# Swapping residues in a minibinder against an immunity protein

The target is an Immunity protein 45 domain-containing protein from Burkholderiaceae, or possibly one domain of it. Its site combines a short hydrophobic strand, a helical patch and loops rich in prolines and charged residues.

Target sequence: MTNWKKLIESTDPEMKRGTLLRFAAGQPFESHVVMMVCEAPDKSDRLGLITISGYKAGINCYVVFPKETSPYYVSTRWLIDNWQLWVWPDGDVNEVEVHEPLNALEIE

Starting binder, 85 residues: GLNALAVEVLEESEGWSFPEAVALADQKYDARIDQLDDDFDEFKASTSDEKEIDAAREKYFKDLNKNHLQFHKAVRVLIAKEKAQ

Structure prediction before any mutation:
């Protein structure tokens, strides 16, 4: 079973690599986009987001977080506060959902 | 000021359908990523000075983020143009 929760309701103060973020999107994207917390290009102690769903899936590092973030986590509070400025200008952060990294048995 | 990507797309896609104009914006977005990747790789190959490489990497990351946001703004301009017709 998938355990999607609202990002704004998350009690986890930090999000690690593999954490998924799902949200409604408009054209040219499909109705929903899923992004994953990943390593930034060229620097393994820096994090960003990569799209893993739809026609932009796999395009490298959609967003690279500021260098002041943790090398292993991004702050949940920072992500909530900066969602529209850094990640999705037309989005509603109150509707963003978060999921722990998938395990192999959840993928068919 | 106006988004440079939006200006290019509006000028080059005059008379095009909305999906065609969006496809052009998308093509320019992807091409900019390739250009940024190539420019940074070329810079890294030209020097062994780690301070220079670190500064170039920060610029590369900033430009990636800017390209991402510019694409969203360009699409927004195209949507507004489509609604005005």
């Amino acid at each position: 079973m998938t355990n999607w929760k609202k990002l704004i309701e998350s009690t986890d103060p930090e999000m690690k690599r593999g954490t998924l973020l799902r949200f409604a999107a408009g054209q040219p994207f499909e109705s929903h986009v899923v992004m994953m917390v990943c390593e930034a290009p060229d620097k393994s102690d820096r994090l960003g987001l990569i799209t893993i769903s739809g026609y932009k899936a796999g395009i490298n590092c959609y967003v690279v977080f500021p260098k002041e973030t943790s090398p292993y986590y991004v702050s949940t509070r920072w992500l909530i506060d900066n969602w529209q400025l850094w990640v999705w200008p037309d989005g509603d952060v109150n509707e963003v959902e978060v999921h722990e990294p998938l395990n192999a048995l959840e993928i068919e | 000021g106006l988004n440079a990507l939006a200006v290019e797309v509006l000028e080059e896609s005059e008379g095009w359908s909305f999906p065609e104009a969006v496809a052009l914006a998308d093509q320019k977005y992807d091409a900019r990523i390739d250009q940024l990747d190539d420019d940074f790789d070329e810079f890294k190959a030209s020097t062994s000075d780690e301070k220079e490489i670190d500064a170039a990497r920060e610029k590369y990351f900033k430009d990636l983020n800017k390209n991402h946001l510019q694409f969203h703004k360009a699409v927004r301009v195209l949507i507004a143009k489509e609604k005005a017709q």

The binder meets this site with helices 2 and 3. All structures, and all verdicts on whether a swap helps or harms binding, are computed rather than measured. Each design is made from the running best, initially the starting binder, and compared with it. Residues belong to the binder unless marked as the target's.

## p.Tyr29Gln + p.Arg57Glu + p.Phe61Asp + p.His72Gln

These swaps are computed to be strongly unfavorable, and no reliable complex emerges. Originally, Tyr29 rests on target Lys56, Arg57 pairs with target Asp42, Phe61 nestles among target Ala40, Pro41, Arg46 and Val64, and His72 hydrogen-bonds to target Tyr62. Charge repulsion at 57 and a carboxylate in the ring's place at 61 are plausible costs.

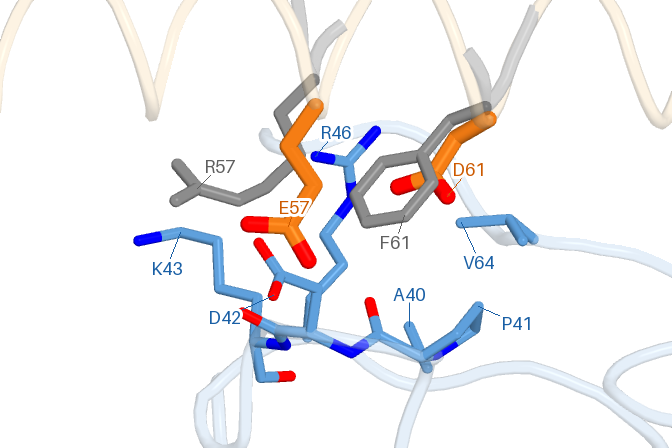
Swaps p.Phe61Asp + p.Arg57Glu are overlaid on the earlier pose, with old side chains gray, new ones orange and target residues, including Pro41, Asp42 and Arg46, blue. Throughout, dashed lines are the polar contacts of just the one model drawn; the discussion ignores those that don't recur across predictions.

## p.Glu58Asp + p.Asn65Ile + p.His68Trp + p.Leu69Trp

By the model, this design is far less likely to bind, and its placement is uncertain. Glu58 had paired with target Arg46, Asn65 and His68 had hydrogen-bonded to the target backbone, and Leu69 had touched target Pro89. Isoleucine cannot make a side-chain hydrogen bond, and adjacent tryptophans may crowd the interface.

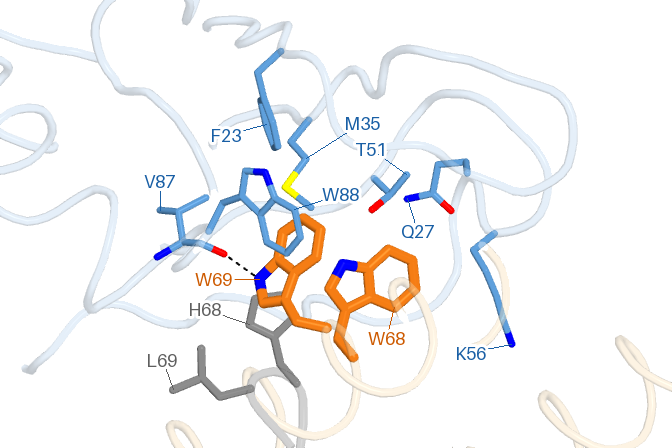
Swaps p.His68Trp + p.Leu69Trp appear with target Met35, Val87 and Trp88.

## p.Phe18Tyr + p.Asn65Met

The pair is computed to be unfavorable. Tyr18 only grazes target Gln27, against which phenylalanine packed. Met65 reaches target Trp86 but gives up asparagine's hydrogen bond to the backbone of target Val64, perhaps leaving a polar group without a partner.

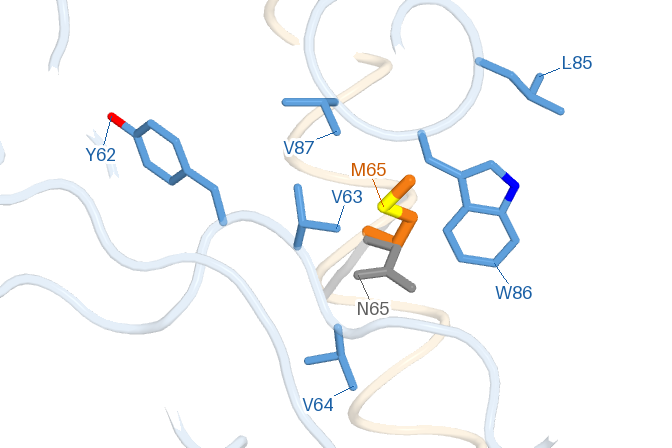
Swap p.Asn65Met is shown with target Val64 and Trp86.

## p.Glu58Asp + p.Leu64Phe

Binding becomes much less likely in the model. Asp58 keeps the salt bridge to target Arg46 and adds one to target Lys67. Phe64 presses on target Cys61, Tyr62 and Val64, where leucine made little contact. However, Tyr29, Tyr60 and Phe61 each lose some packing, suggesting that the local gains disturb the wider fit.

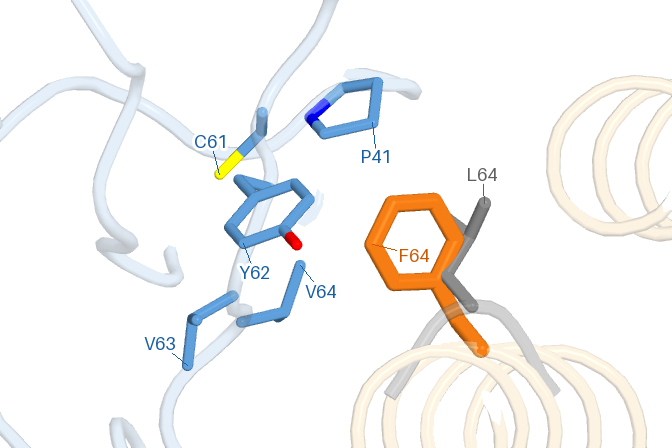
Swap p.Leu64Phe appears beside target Cys61, Tyr62 and Val64.

## p.Phe61Leu + p.His68Phe

The computed effect is markedly unfavorable. Leu61 no longer reaches target Ala40 and Pro41. Phe68 adds packing on target Met35 and Trp88 but forfeits histidine's hydrogen bonds to target Tyr62 and Val87. Extra hydrophobic contact apparently fails to repay these losses.

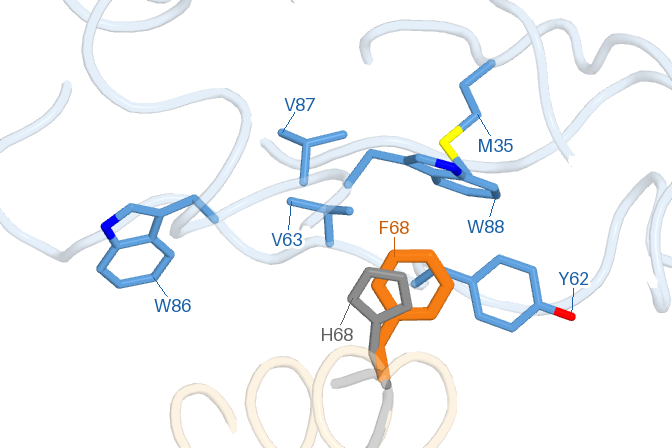
Swap p.His68Phe is drawn among target Met35, Tyr62 and Trp88.

## p.Phe61Tyr + p.His68Ser

This design is more likely to bind, by the model, and becomes the running best. Tyr61 preserves the ring's packing and adds hydrogen bonds to target Ser44 and the backbone of target Pro41. The small Ser68 bonds to the backbone of target Tyr62, replacing histidine's bonds. Tyrosine seems suited to a loop offering both nonpolar surface and polar partners, although either swap could supply the gain.

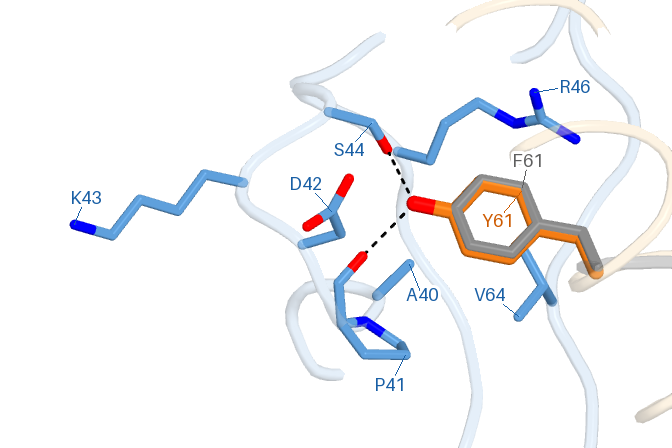
Swap p.Phe61Tyr is shown with target Pro41, Ser44 and Arg46.

## p.Ala23Glu + p.Tyr29Leu + p.Asp30Glu + p.Ile33Leu

These helix 2 swaps are computed to be unfavorable. Position 23 stays off the target. Leu29 retains little of tyrosine's contact with target Lys56, Glu30 loses the salt bridge to that lysine, and Leu33 leaves target Asn60. Even conservative swaps can spoil contacts, presumably by altering reach and shape.

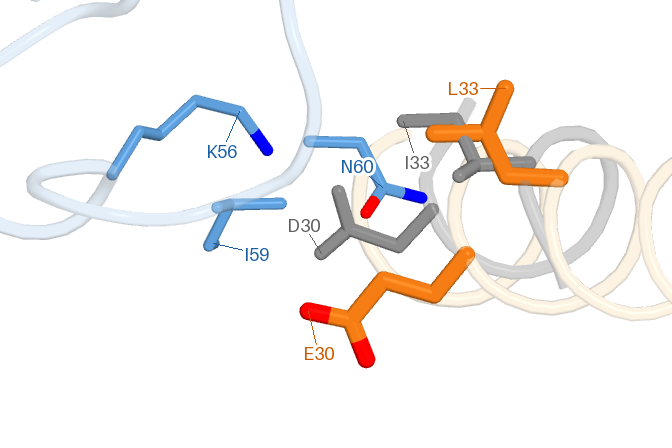
Swaps p.Asp30Glu + p.Ile33Leu appear with target Lys56, Ile59 and Asn60.

## p.Ile33Thr + p.His72Met

The model finds this design less likely to bind. The smaller Thr33 only brushes target Asn60, which also loses its hydrogen bond from Asp37. Met72 still lies against target Tyr62 and Trp88 but lacks histidine's bond to the tyrosine. Either missing polar link could matter.

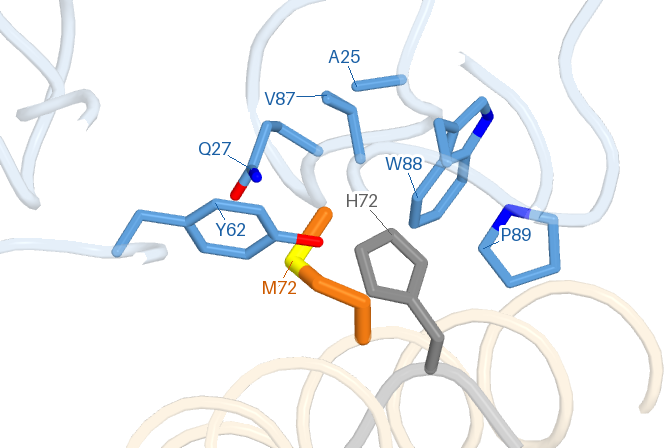
Swap p.His72Met is drawn with target Gln27, Tyr62 and Trp88.

## p.Tyr29Phe + p.Tyr61Ile + p.Asn65Gln + p.Ser68Gln

This combination is computed to be highly unfavorable. The binder shifts, and position 29 moves from target Lys56 to target Tyr62. Gln65 and Gln68 both find backbone hydrogen bonds, but Ile61 loses tyrosine's bonds and its packing on target Ala40, Pro41 and Val64. A branched side chain may fill the ring's space poorly.

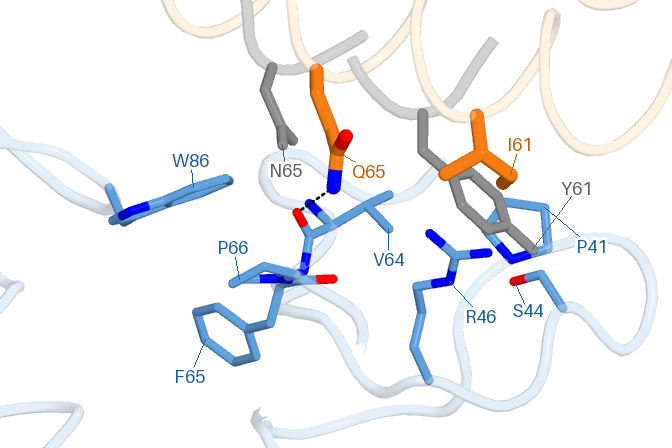
Swaps p.Tyr61Ile + p.Asn65Gln appear with target Ser44, Arg46 and Val64.

## p.Asp54Glu + p.Lys62Asp + p.Ser68Gln + p.Ile79Lys

The swaps are computed to be favorable, and all are carried into the new running best. Gln68 lies against target Tyr62 without serine's backbone bond, while Glu54, Asp62 and Lys79 make no lasting target contact. Phe71 regains packing on target Pro28 as Phe18 and Val75 lose it. The contacts do not clearly explain the gain.

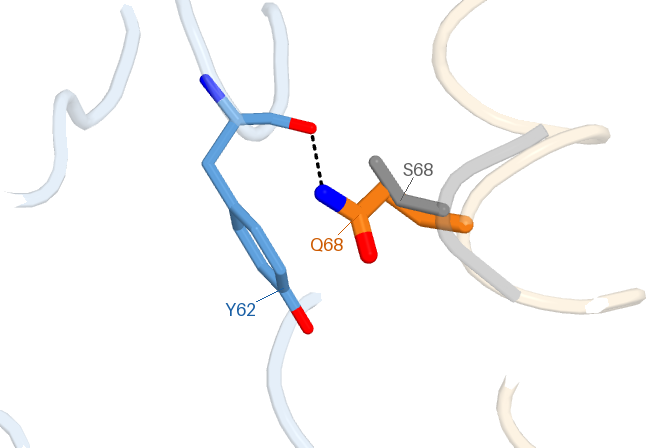
Swap p.Ser68Gln is shown beside target Tyr62.

## p.Asn3Asp + p.Tyr60Phe + p.Tyr61Ile + p.Asn65Gln

By the model, binding is far less likely. Asp3 makes no stable contact, Phe60 loosens from target Pro41, and Ile61 loses the hydrogen bond to that proline's backbone. Gln65 adds bonds to target Arg46 and Phe65, yet the binder shifts again. The recurrence casts suspicion on the swaps at 61 and 65 without separating them.

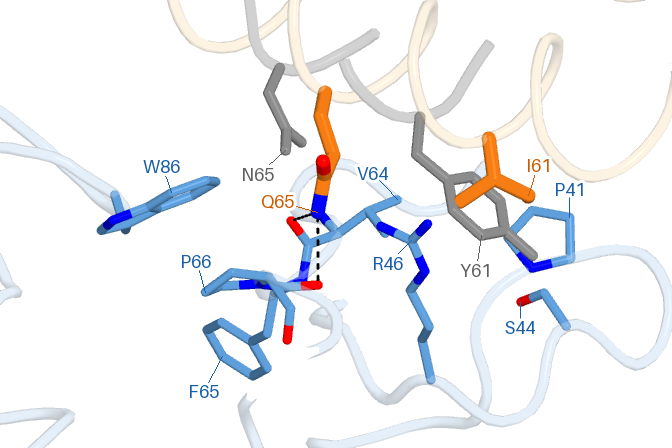
Swaps p.Tyr61Ile + p.Asn65Gln are drawn with target Pro41, Arg46 and Phe65.

## p.Phe18Leu + p.Phe40Trp + p.Arg57Glu + p.Glu58Asp

The computed result is strongly unfavorable. Leu18 loses touch with target Gln27. Trp40 trades packing on target Asp42 for a hydrogen bond, and Asp58 bridges target Arg46 and Lys67. Glu57, however, gives up arginine's salt bridge to target Asp42, and placing another acid near that loop is probably costly.

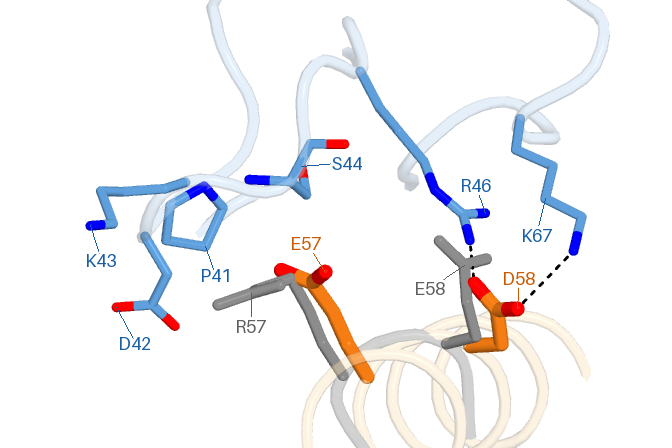
Swaps p.Arg57Glu + p.Glu58Asp appear with target Asp42, Arg46 and Lys67.

## p.Gly1Met + p.Ile33Arg + p.Tyr61Ile + p.Asn65Glu

This design is much less likely to bind, according to the model. Met1 stays clear of the target, and Arg33 abandons target Asn60. Glu65 pairs with target Arg46, but positions 61 and 65 both lose their hydrogen bonds to the target backbone. The pose shifts, as in the earlier designs pairing Ile61 with a swap at 65.

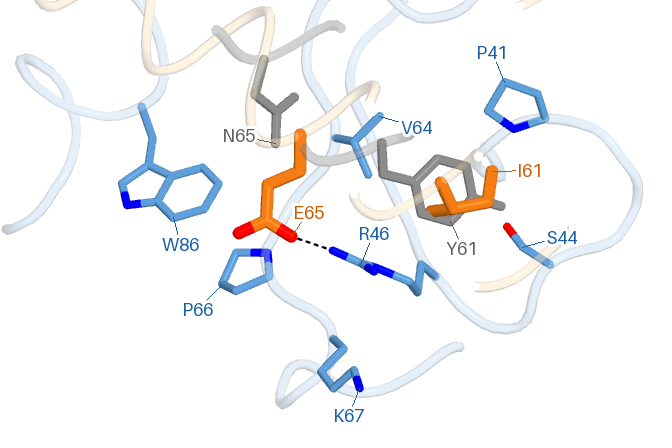
Swaps p.Tyr61Ile + p.Asn65Glu are shown with target Pro41, Arg46 and Val64.

## p.Arg57Glu + p.Asn65Val

Together these are computed to be very unfavorable, leaving no dependable pose. Glu57 reverses the charge that paired with target Asp42, and valine lacks the amide that bonded to the backbone of target Val64. Removing both polar anchors may unseat helix 3.

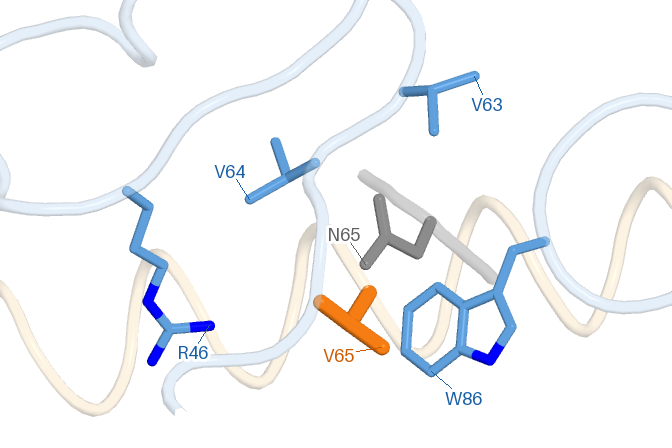
Swap p.Asn65Val appears with target Val63, Val64 and Trp86.

## p.Tyr29Phe + p.Asp41Asn

The model rates binding as less likely. Phe29 packs more closely on target Lys56 and Tyr62 than tyrosine did, and position 41 remains out of contact. Elsewhere, Tyr61 regains its bond to target Ser44 while Phe18 loses packing on target Gln27. These mixed changes offer no clear cause.

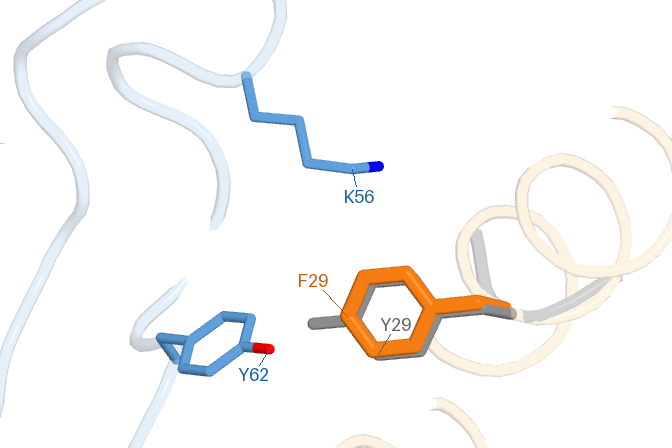
Swap p.Tyr29Phe is drawn with target Lys56 and Tyr62.

## p.Ala55Lys + p.Glu58Gln

This pair is computed to be unfavorable. Position 55 has no stable target contact before or after. Gln58 turns the salt bridge with target Arg46 into a hydrogen bond from a neutral side chain. The lost attraction is a likely cause, though the added lysine may contribute.

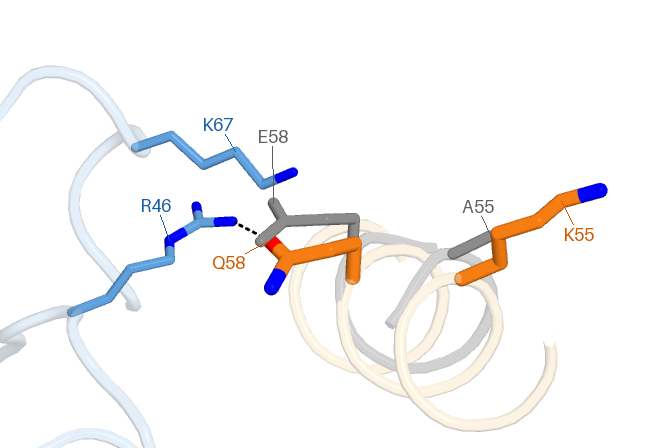
Swaps p.Glu58Gln + p.Ala55Lys appear with target Arg46 and Lys67.

## p.Asp30Lys + p.Ile33Leu + p.Gln68Ile + p.Arg76Leu

By the model, the design is less likely to bind. Ile68 keeps the packing on target Tyr62, while Leu33 only skims target Asn60. Lys30 and Leu76 still touch the target but surrender salt bridges to its Lys56 and Asp90, respectively. A new bridge from Lys79 to target Asp90 seems insufficient compensation.

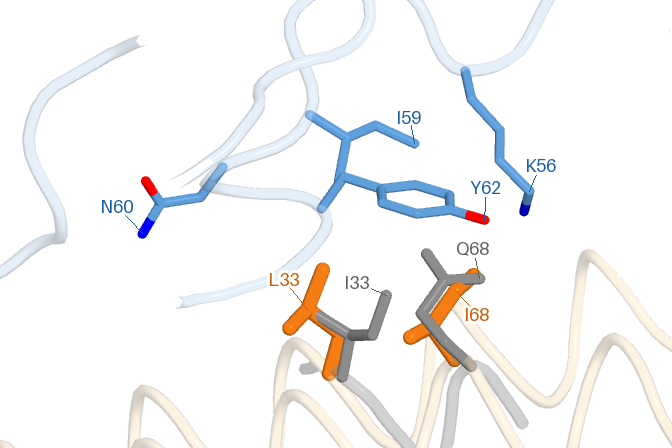
Swaps p.Gln68Ile + p.Ile33Leu are shown with target Ile59, Asn60 and Tyr62.

## p.Ile33Leu + p.Glu58Ala

The computed effect is unfavorable. Leu33 again fails to reproduce isoleucine's packing on target Asn60, perhaps because it branches at a different carbon. Ala58 has neither the length nor the charge to pair with target Arg46.

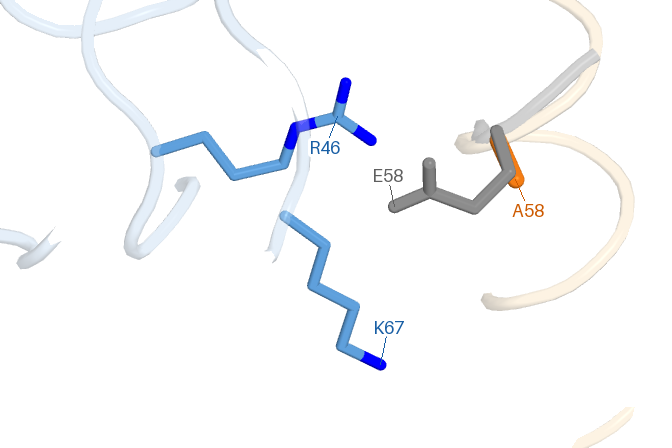
Swap p.Glu58Ala is drawn with target Arg46 and Lys67.

## p.Asp26Lys + p.Leu69Glu

Binding is far less likely in the model, which cannot place the binder with confidence. Asp26 had hydrogen-bonded to target Tyr55 and paired with target Lys56, which a lysine would probably repel. Glu69 would bring charge near the nonpolar target Leu85 and Pro89, which leucine lightly touched.

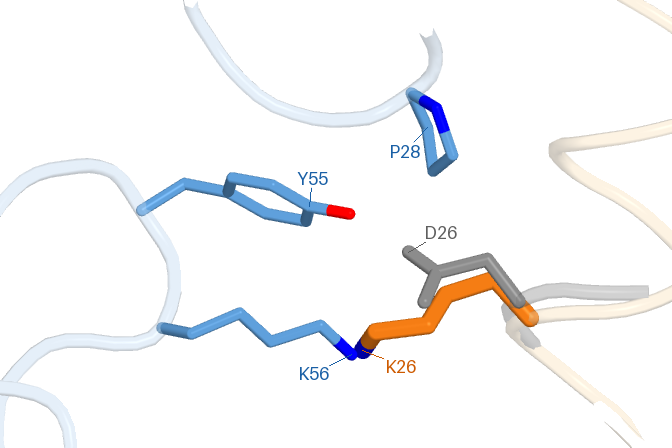
Swap p.Asp26Lys is overlaid on the earlier pose with target Pro28, Tyr55 and Lys56.

## The resulting binder

The overall best carries p.Asp54Glu + p.Phe61Tyr + p.Lys62Asp + p.His68Gln + p.Ile79Lys. By the model, it is far more likely to bind than the starting binder, and its interface is confidently predicted.

Final sequence: GLNALAVEVLEESEGWSFPEAVALADQKYDARIDQLDDDFDEFKASTSDEKEIEAAREKYYDDLNKNQLQFHKAVRVLKAKEKAQ

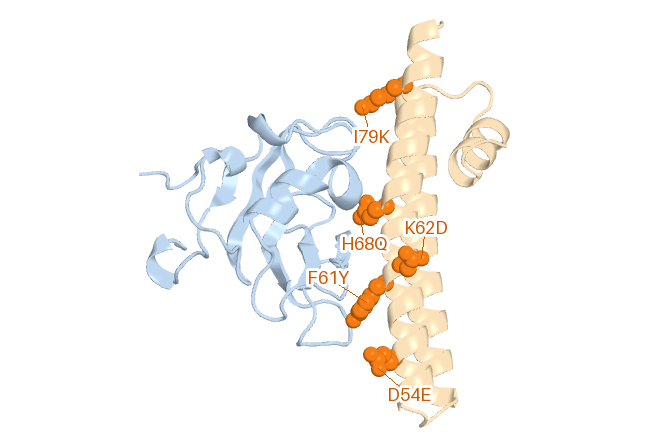
The whole complex shows the target in pale blue, the binder in pale orange and side chains that differ from the start as orange spheres.

## What this target wants from a binder

Because every design combines swaps, preferences at single positions are inferences. On helix 3, the predictions favor an aromatic ring at 61, particularly tyrosine, which both packs and hydrogen-bonds at target Pro41. They favor Asn65 against the backbone of target Val64, and serine or glutamine at 68 and histidine at 72 beside target Tyr62.

Around this center, they favor matched charges: Asp26 and Asp30 for target Lys56, Lys44 and Arg57 for target Asp42, Glu58 for target Arg46, and Arg76 for target Asp90. Phe18, Val22 and Phe71 cover the loop around target Pro28, while Ile33 fits against target Asn60.

The predictions argue against reversing or neutralizing the paired charges, removing the ring at 61, replacing Asn65, or putting bulky hydrophobic rings at 64 or 68. Added contacts are no guarantee, since several designs gain them while losing the fit elsewhere.